User: What is the target, and where does the binder sit on it?

Expert: The target is an NfeD-like C-terminal domain-containing protein from Mycobacteriales, possibly just one domain of it. The site combines several strands and neighbouring loops with a long loop near the C-terminus.

User: Here are the sequences.

Target: MEDPVLGSTGKLTSPIRGAGMLGEVLVAIRGGTELYIARSTEPLDAGTTVLVVTVHPGRIVDVVPWIPLDLGPGGDISK

Starting minibinder, 94 residues: SETRRDLREARALMRRDPRAARVIRRTLAVFRRQARGEAREEGVSPAEVRRRFRRALRRHRRDLREAPAEDRTVRRLLRHEIAALKVLLAELDA

A model of the two together, with the target as the first chain:
Amino acid sequence: MEDPVLGSTGKLTSPIRGAGMLGEVLVAIRGGTELYIARSTEPLDAGTTVLVVTVHPGRIVDVVPWIPLDLGPGGDISK
Amino acid sequence: SETRRDLREARALMRRDPRAARVIRRTLAVFRRQARGEAREEGVSPAEVRRRFRRALRRHRRDLREAPAEDRTVRRLLRHEIAALKVLLAELDA
Repeated sequence: MEDPVLGSTGKLTSPIRGAGMLGEVLVAIRGGTELYIARSTEPLDAGTTVLVVTVHPGRIVDVVPWIPLDLGPGGDISK
Repeated sequence: SETRRDLREARALMRRDPRAARVIRRTLAVFRRQARGEAREEGVSPAEVRRRFRRALRRHRRDLREAPAEDRTVRRLLRHEIAALKVLLAELDA
């Protein structure tokens, strides 16, 4: 029942110019990437990393900007 | 406690800004899934999962402090993710 694209992250391949406007997002899901139609309440530039927060029929998703958390042990050698 | 204060602040933001609350709830759902994934890693204790998310909160707070005031979108994004982290950490500490 859980839609696999919900809660996935992706990168905009075209800008979203504002509310009511459409763009394109390449979403990382199991086994690869897939292209979706993206909506956002605010303008977003191409290349923006986004989180899918709602899935609609017709391969349309609502997205918000996203900063991935760094949960690893730390890759920075602080010496 | 700092965790209880942080939780109250996150809840107050969500009450006064319904659009932010929607985004924060979705973000929290994602962070909950990430926390469950971290907990499944071999050799990773619940305490280590909490430490990883506390570190992420500290990094986001620093980034918000350092972000230019004119970067309104970045600052809003950081505030939303910080709020979700505060709620998550309260849940992990319970």

How should I read the comparisons?

Expert: Each variant is compared with the parent sequence, meaning the best design up to that point. All structures and binding effects are computed, and only experiments could confirm them.

User: Does the E81Y variant lose affinity for the target?

Expert: Yes, predicted affinity falls sharply. E81, on binder helix 4, lies against target W66 and I67 and hydrogen-bonds to the I67 backbone. With tyrosine, the binder has no reliable placement. The ring probably cannot reproduce that bond in the same space.

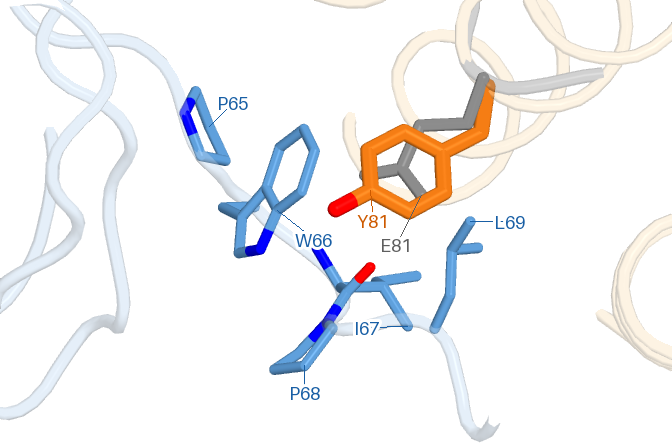
E81Y laid onto the parent pose, with the old side chain gray, the new one orange, and target residues including W66, I67 and L69 blue. These views use one predicted model apiece and draw its polar contacts as dashes; the text follows the consensus of the predictions, so the two can differ.

User: Is binding better after L78Q, or not?

Expert: It is predicted to be far worse. L78 on binder helix 4 touches target I67, and the glutamine variant yields no dependable complex. A polar amide is likely a poor partner for that hydrophobic side chain.

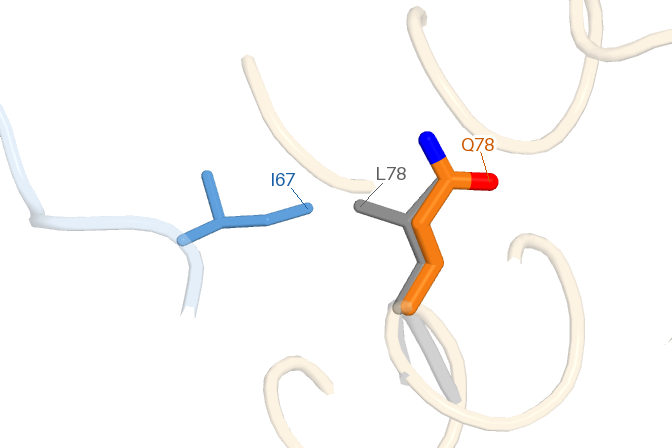
L78Q overlaid on the parent pose, beside target I67.

User: What does V30Y do to binding?

Expert: It greatly weakens predicted binding. V30 on binder helix 2 fits against target L51 and W66. Where the variant sits is uncertain, but tyrosine may be too large for a space that suits valine.

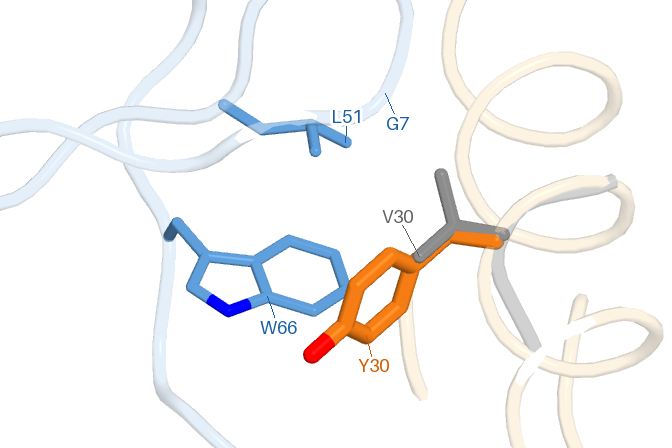
V30Y on the parent pose, with target G7, L51 and W66.

User: Does R33F+T73I lose affinity?

Expert: Yes, a large loss is predicted. Binder R33 on helix 2 only grazes target L6 and G7, as binder T73 on helix 4 does target E42 and P65. The variant cannot be placed reliably. Such light contacts do not explain the loss, and this pair alone cannot show which replacement is responsible.

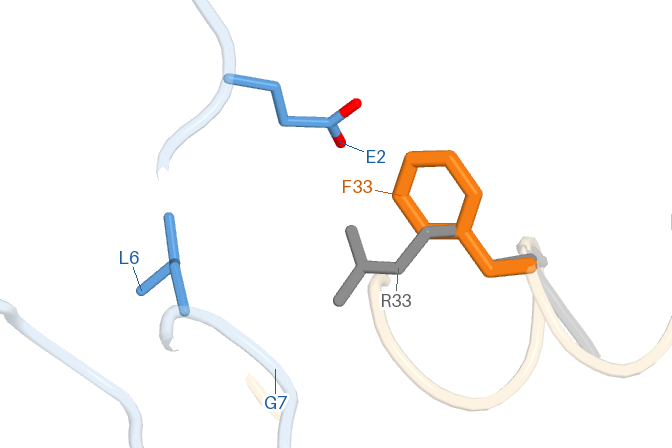
R33F superimposed on the parent pose, near target E2, L6 and G7.

User: Is binding better after R26G?

Expert: No, it is essentially unchanged in the prediction. R26 on binder helix 2 rests on target L6 and V53, whereas glycine just brushes G7 and L51. Binder R59 also stops packing against target D70. The arginine seems dispensable, but with no gain, the parent sequence stays.

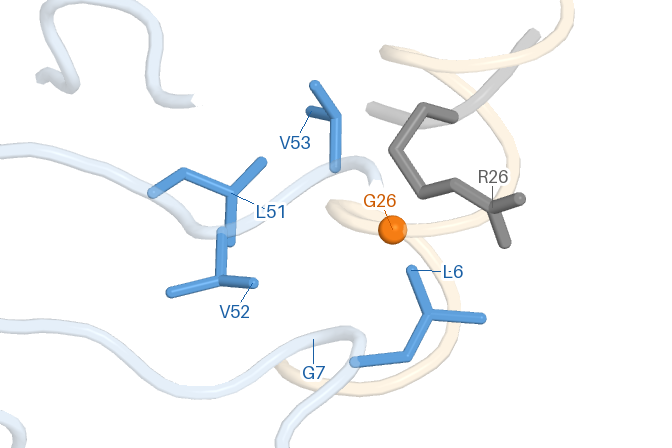
R26G with target L6, G7, L51 and V53.

User: What does R52L do to binding?

Expert: Nothing notable; computed binding holds steady. At this position on binder helix 3, both arginine and leucine lean on target L71. Leucine plausibly stands in for the hydrocarbon part of arginine. The parent sequence keeps R52.

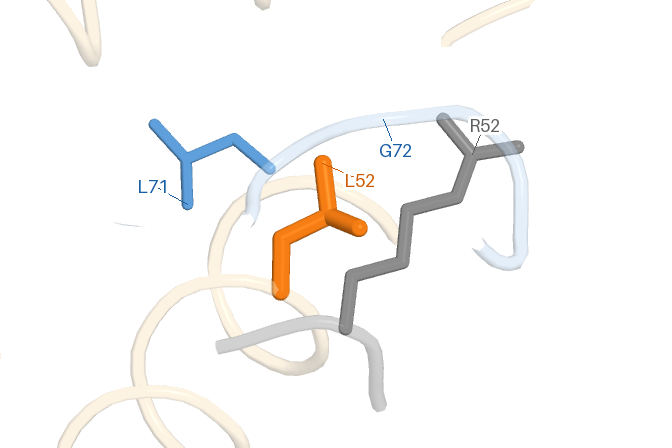
R52L beside target L71 and G72.

User: Does F31S cost the binder affinity?

Expert: Yes, the expected loss is large. F31 on binder helix 2 contacts both W66 and L69 of the target, and no trustworthy arrangement emerges with serine. A small hydroxyl side chain presumably leaves those hydrophobic residues poorly covered.

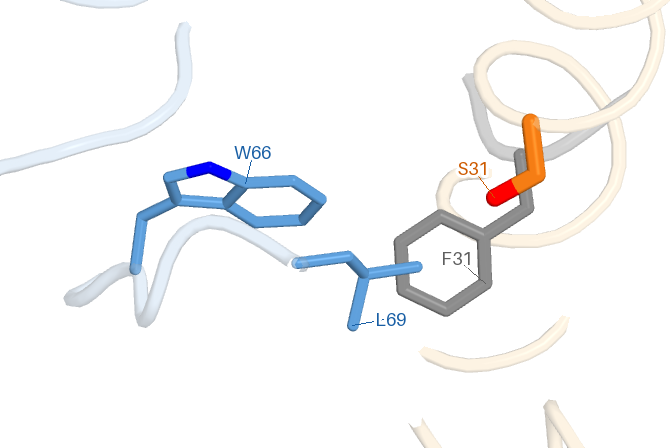
F31S laid onto the parent pose, with target W66 and L69.

User: Is binding better with T73H, or not?

Expert: Not better; it is modelled as about the same. Threonine on binder helix 4 scarcely reaches target E42 and P65, while histidine hydrogen-bonds to E42 and lies against E42, L44 and P65. The added contacts bring no clear benefit, so T73 stays.

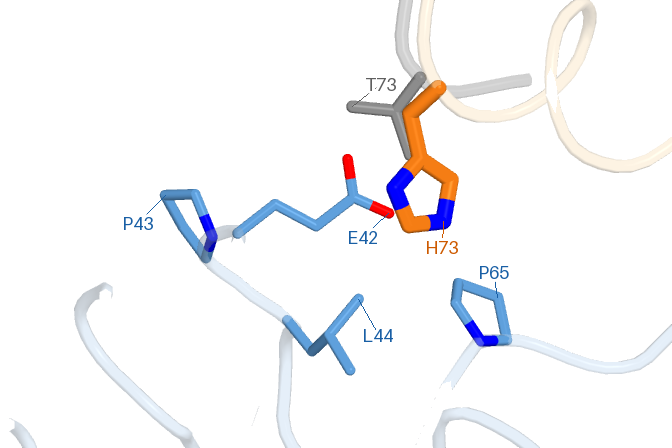
T73H among target E42, L44 and P65.

User: What does H60F do to binding?

Expert: It severely weakens predicted binding. H60 on binder helix 3 sits against target I67 and L69, and phenylalanine leaves the bound position unresolved. Although those neighbours are hydrophobic, the larger rigid ring may not fit.

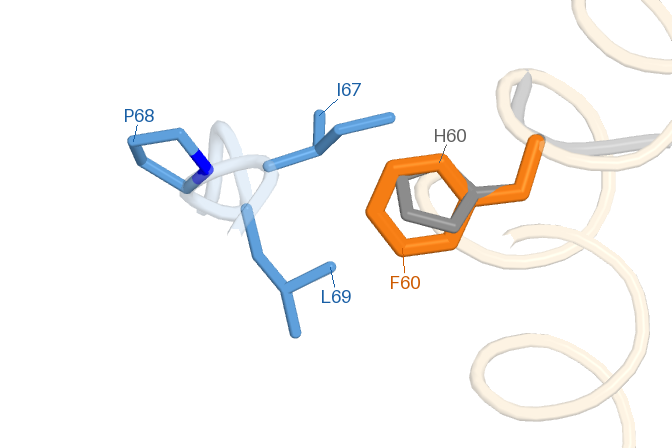
H60F overlaid on the parent pose, by target I67, P68 and L69.

User: Does the R52V variant lose affinity?

Expert: Yes, computed affinity drops steeply. Binder R52 touches target L71, but the valine variant has no convincing bound structure. Since leucine is tolerated, valine may be too short, or its branching next to the backbone may unsettle helix 3.

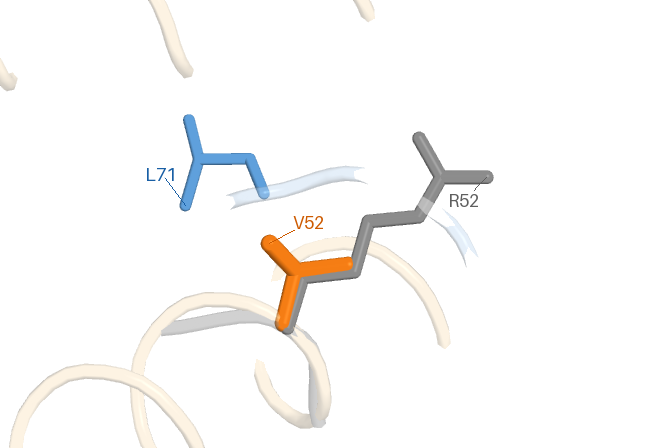
R52V on the parent pose, next to target L71.

User: Is binding better after E38L, or not?

Expert: Better, yes, according to the prediction. Both side chains reach target L71 from binder helix 2, but leucine offers it an uncharged, hydrophobic partner, which probably suits it more. Binder Q34 now meets L71 too, and binder R52 gains a hydrogen bond to the L71 backbone and contact with target G72. Binder R59 loses its packing against target D70. E38L enters the parent sequence.

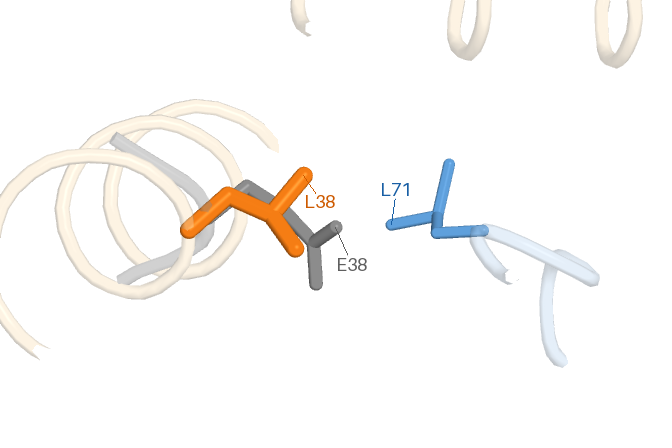
E38L beside target L71, with the old binder laid onto the new pose.

User: What does R52F do to binding?

Expert: It is expected to weaken binding greatly. In this parent sequence, binder R52 bonds to the backbone of target L71 and runs along L71, G72 and P73. The variant finds no reliable placement. Phenylalanine cannot make that bond, but neither can leucine, which the earlier parent tolerates, so the ring's bulk may matter too.

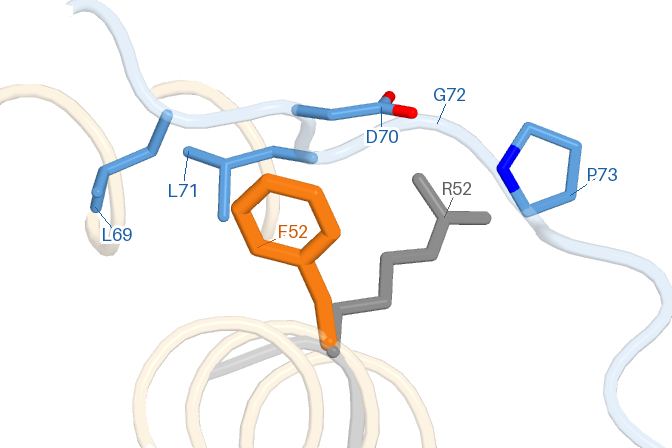
R52F superimposed on the parent pose, along target L69 through P73.

User: Does E48P lose affinity for the target?

Expert: No, predicted affinity is preserved. E48 on binder helix 3 only skims target P73, and proline makes no lasting contact. Nearby, binder L38 reaches target G74, and binder R52 trades its packing against target G72 and P73 for a bond to the P73 backbone. Binder R55 loses its bond to the G72 backbone. These shifts may cancel out, and E48 stays.

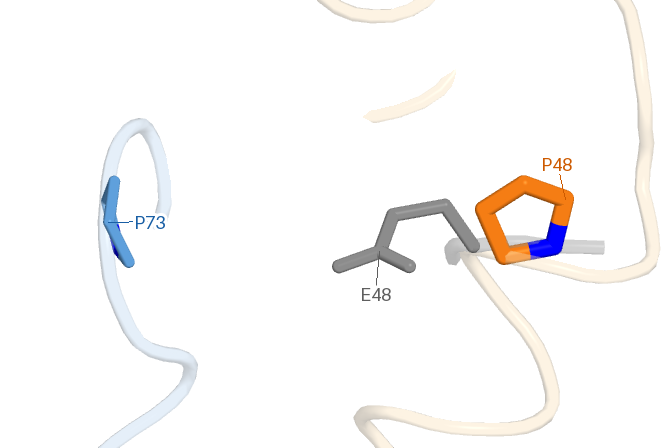
E48P near target P73.

User: Is binding better after L77T?

Expert: Yes, it is predicted to be far better. Leucine on binder helix 4 contacts target P65, W66 and I67, and threonine keeps the latter two. No new contact explains the gain, though a smaller side chain might let the helix settle more comfortably against the loop. L77T joins E38L in the parent sequence.

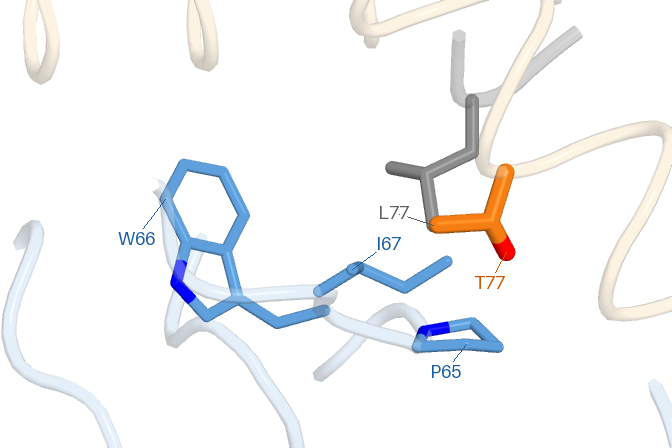
L77T with target P65, W66 and I67.

User: What does H60L do to binding?

Expert: Very little; modelled binding holds steady. Binder H60 now rests on target L69, and leucine does the same. Given the loss with phenylalanine in an earlier parent, size and shape seem to count for more here than polarity. H60 is retained.

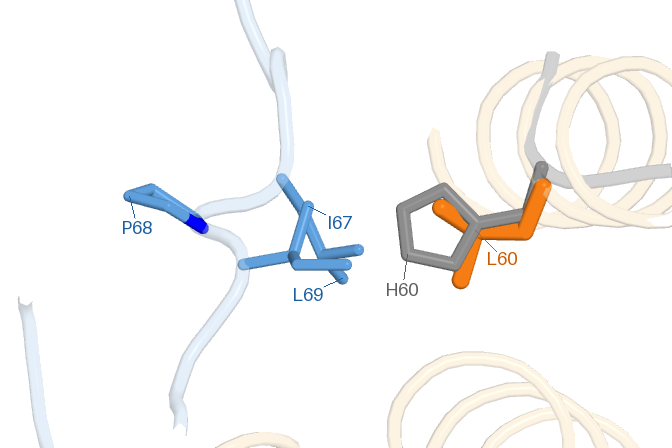
H60L beside target I67, P68 and L69.

User: Does the Q34R variant lose affinity?

Expert: Yes, a loss is predicted. Q34 on binder helix 2 lies against target L71, whereas arginine makes only glancing contact with target G7, T9, W66 and L71. The longer, charged side chain appears to give up useful packing without finding a firm alternative.

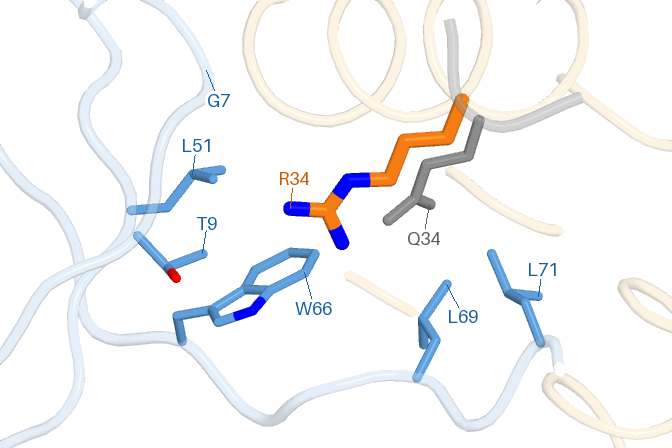
Q34R among target G7, T9, W66 and L71.

User: Is binding better after R26V+V74Y, or not?

Expert: Better, yes, by a large computed margin. On binder helix 2, valine at 26 keeps the contact with target V53 and exchanges L6 for L51. On binder helix 4, Y74 presses against target I67, which V74 hardly reaches. Binder T77 loses contact with target W66. Both replacements plausibly improve the hydrophobic fit, but neither is tested alone, so the credit cannot be divided. Both enter the parent sequence.

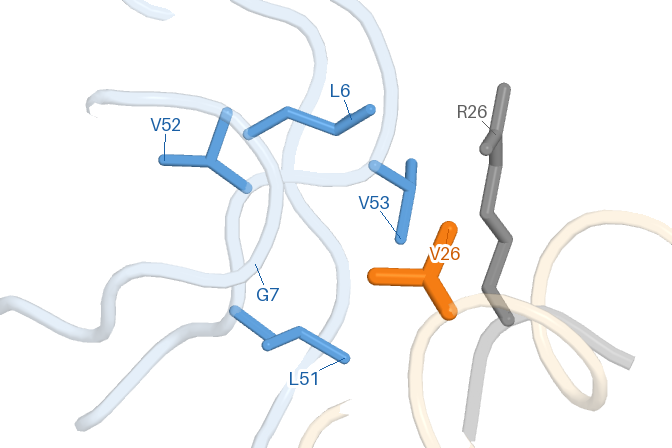
R26V with target L6, L51 and V53.

User: What does T73I do by itself?

Expert: Nothing notable; predicted binding is about the same, and T73 stays. In this parent sequence, binder T73 hydrogen-bonds to target E42 and touches E42 and P65, while isoleucine keeps only the packing against E42. That tolerance points toward R33F as the problem in R33F+T73I, although the parents differ.

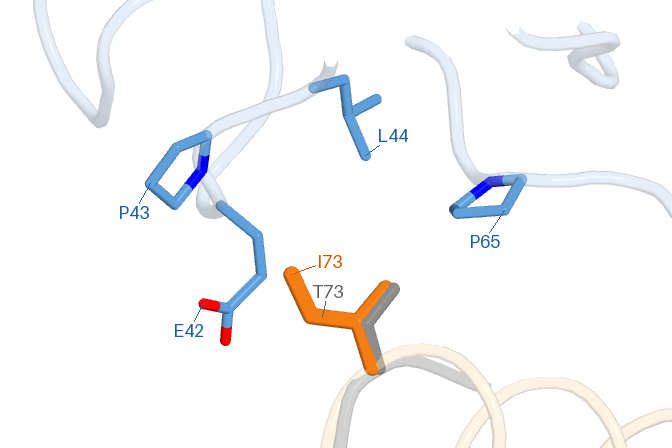
T73I near target E42, L44 and P65.

User: Does F31P+E81W lose affinity?

Expert: Yes, expected affinity falls a long way. Proline at binder position 31 gives up the contacts with target W66 and L69 and may distort helix 2. Binder W81 keeps glutamate's contacts, including a bond to the target I67 backbone, and adds L69. Elsewhere, binder V30 and L85 part from target G7 and L69 respectively, and binder R55 loses its bond to the target D70 backbone. Other replacements at both 31 and 81 are damaging alone, so either could contribute.

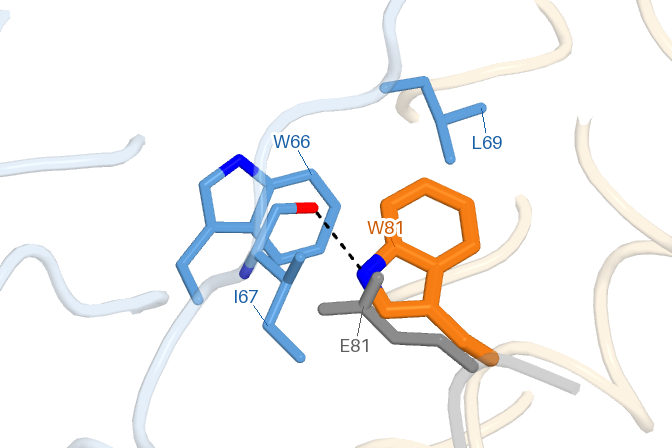
E81W with target W66, I67 and L69.

User: Which design comes out best overall?

Expert: The one carrying R26V+E38L+V74Y+L77T. It is predicted to bind far better than the start, and its interface is modelled with confidence.

Its sequence is: SETRRDLREARALMRRDPRAARVIRVTLAVFRRQARGLAREEGVSPAEVRRRFRRALRRHRRDLREAPAEDRTYRRTLRHEIAALKVLLAELDA

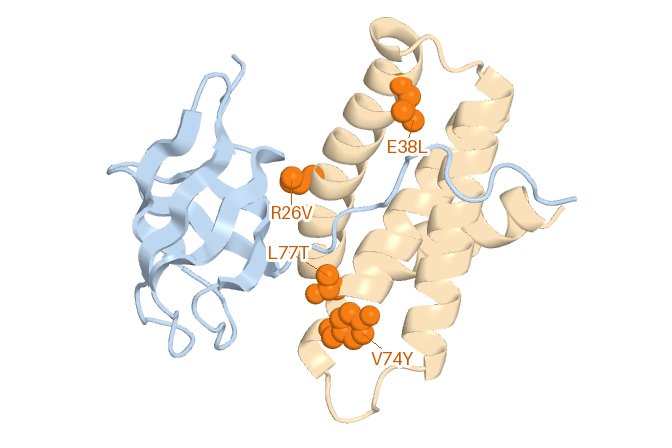
The whole final complex, with the target pale blue, the binder pale orange and the side chains that differ from the start as orange spheres.

User: What does this target want from a binder?

Expert: The predictions favor well-fitted, largely hydrophobic cover for target W66, I67, L69 and L71. On the binder, that means a compact V30, an aromatic F31, an aliphatic L78 and leucine over glutamate at 38, with E81 bonding to the target backbone. They also favor the smaller threonine at 77 and, as a pair, V26 against the target's strands and Y74 against its I67.

Binder position 52 accepts arginine or leucine, 60 accepts histidine or leucine, and 48 and 73 appear permissive. The predictions argue against larger aromatic rings at 30, 52 and 60, tyrosine at 81, valine at 52, arginine at 34, and polar replacements at 31 or 78. At this site, a side chain's fit appears to matter more than its bulk or how many residues it touches.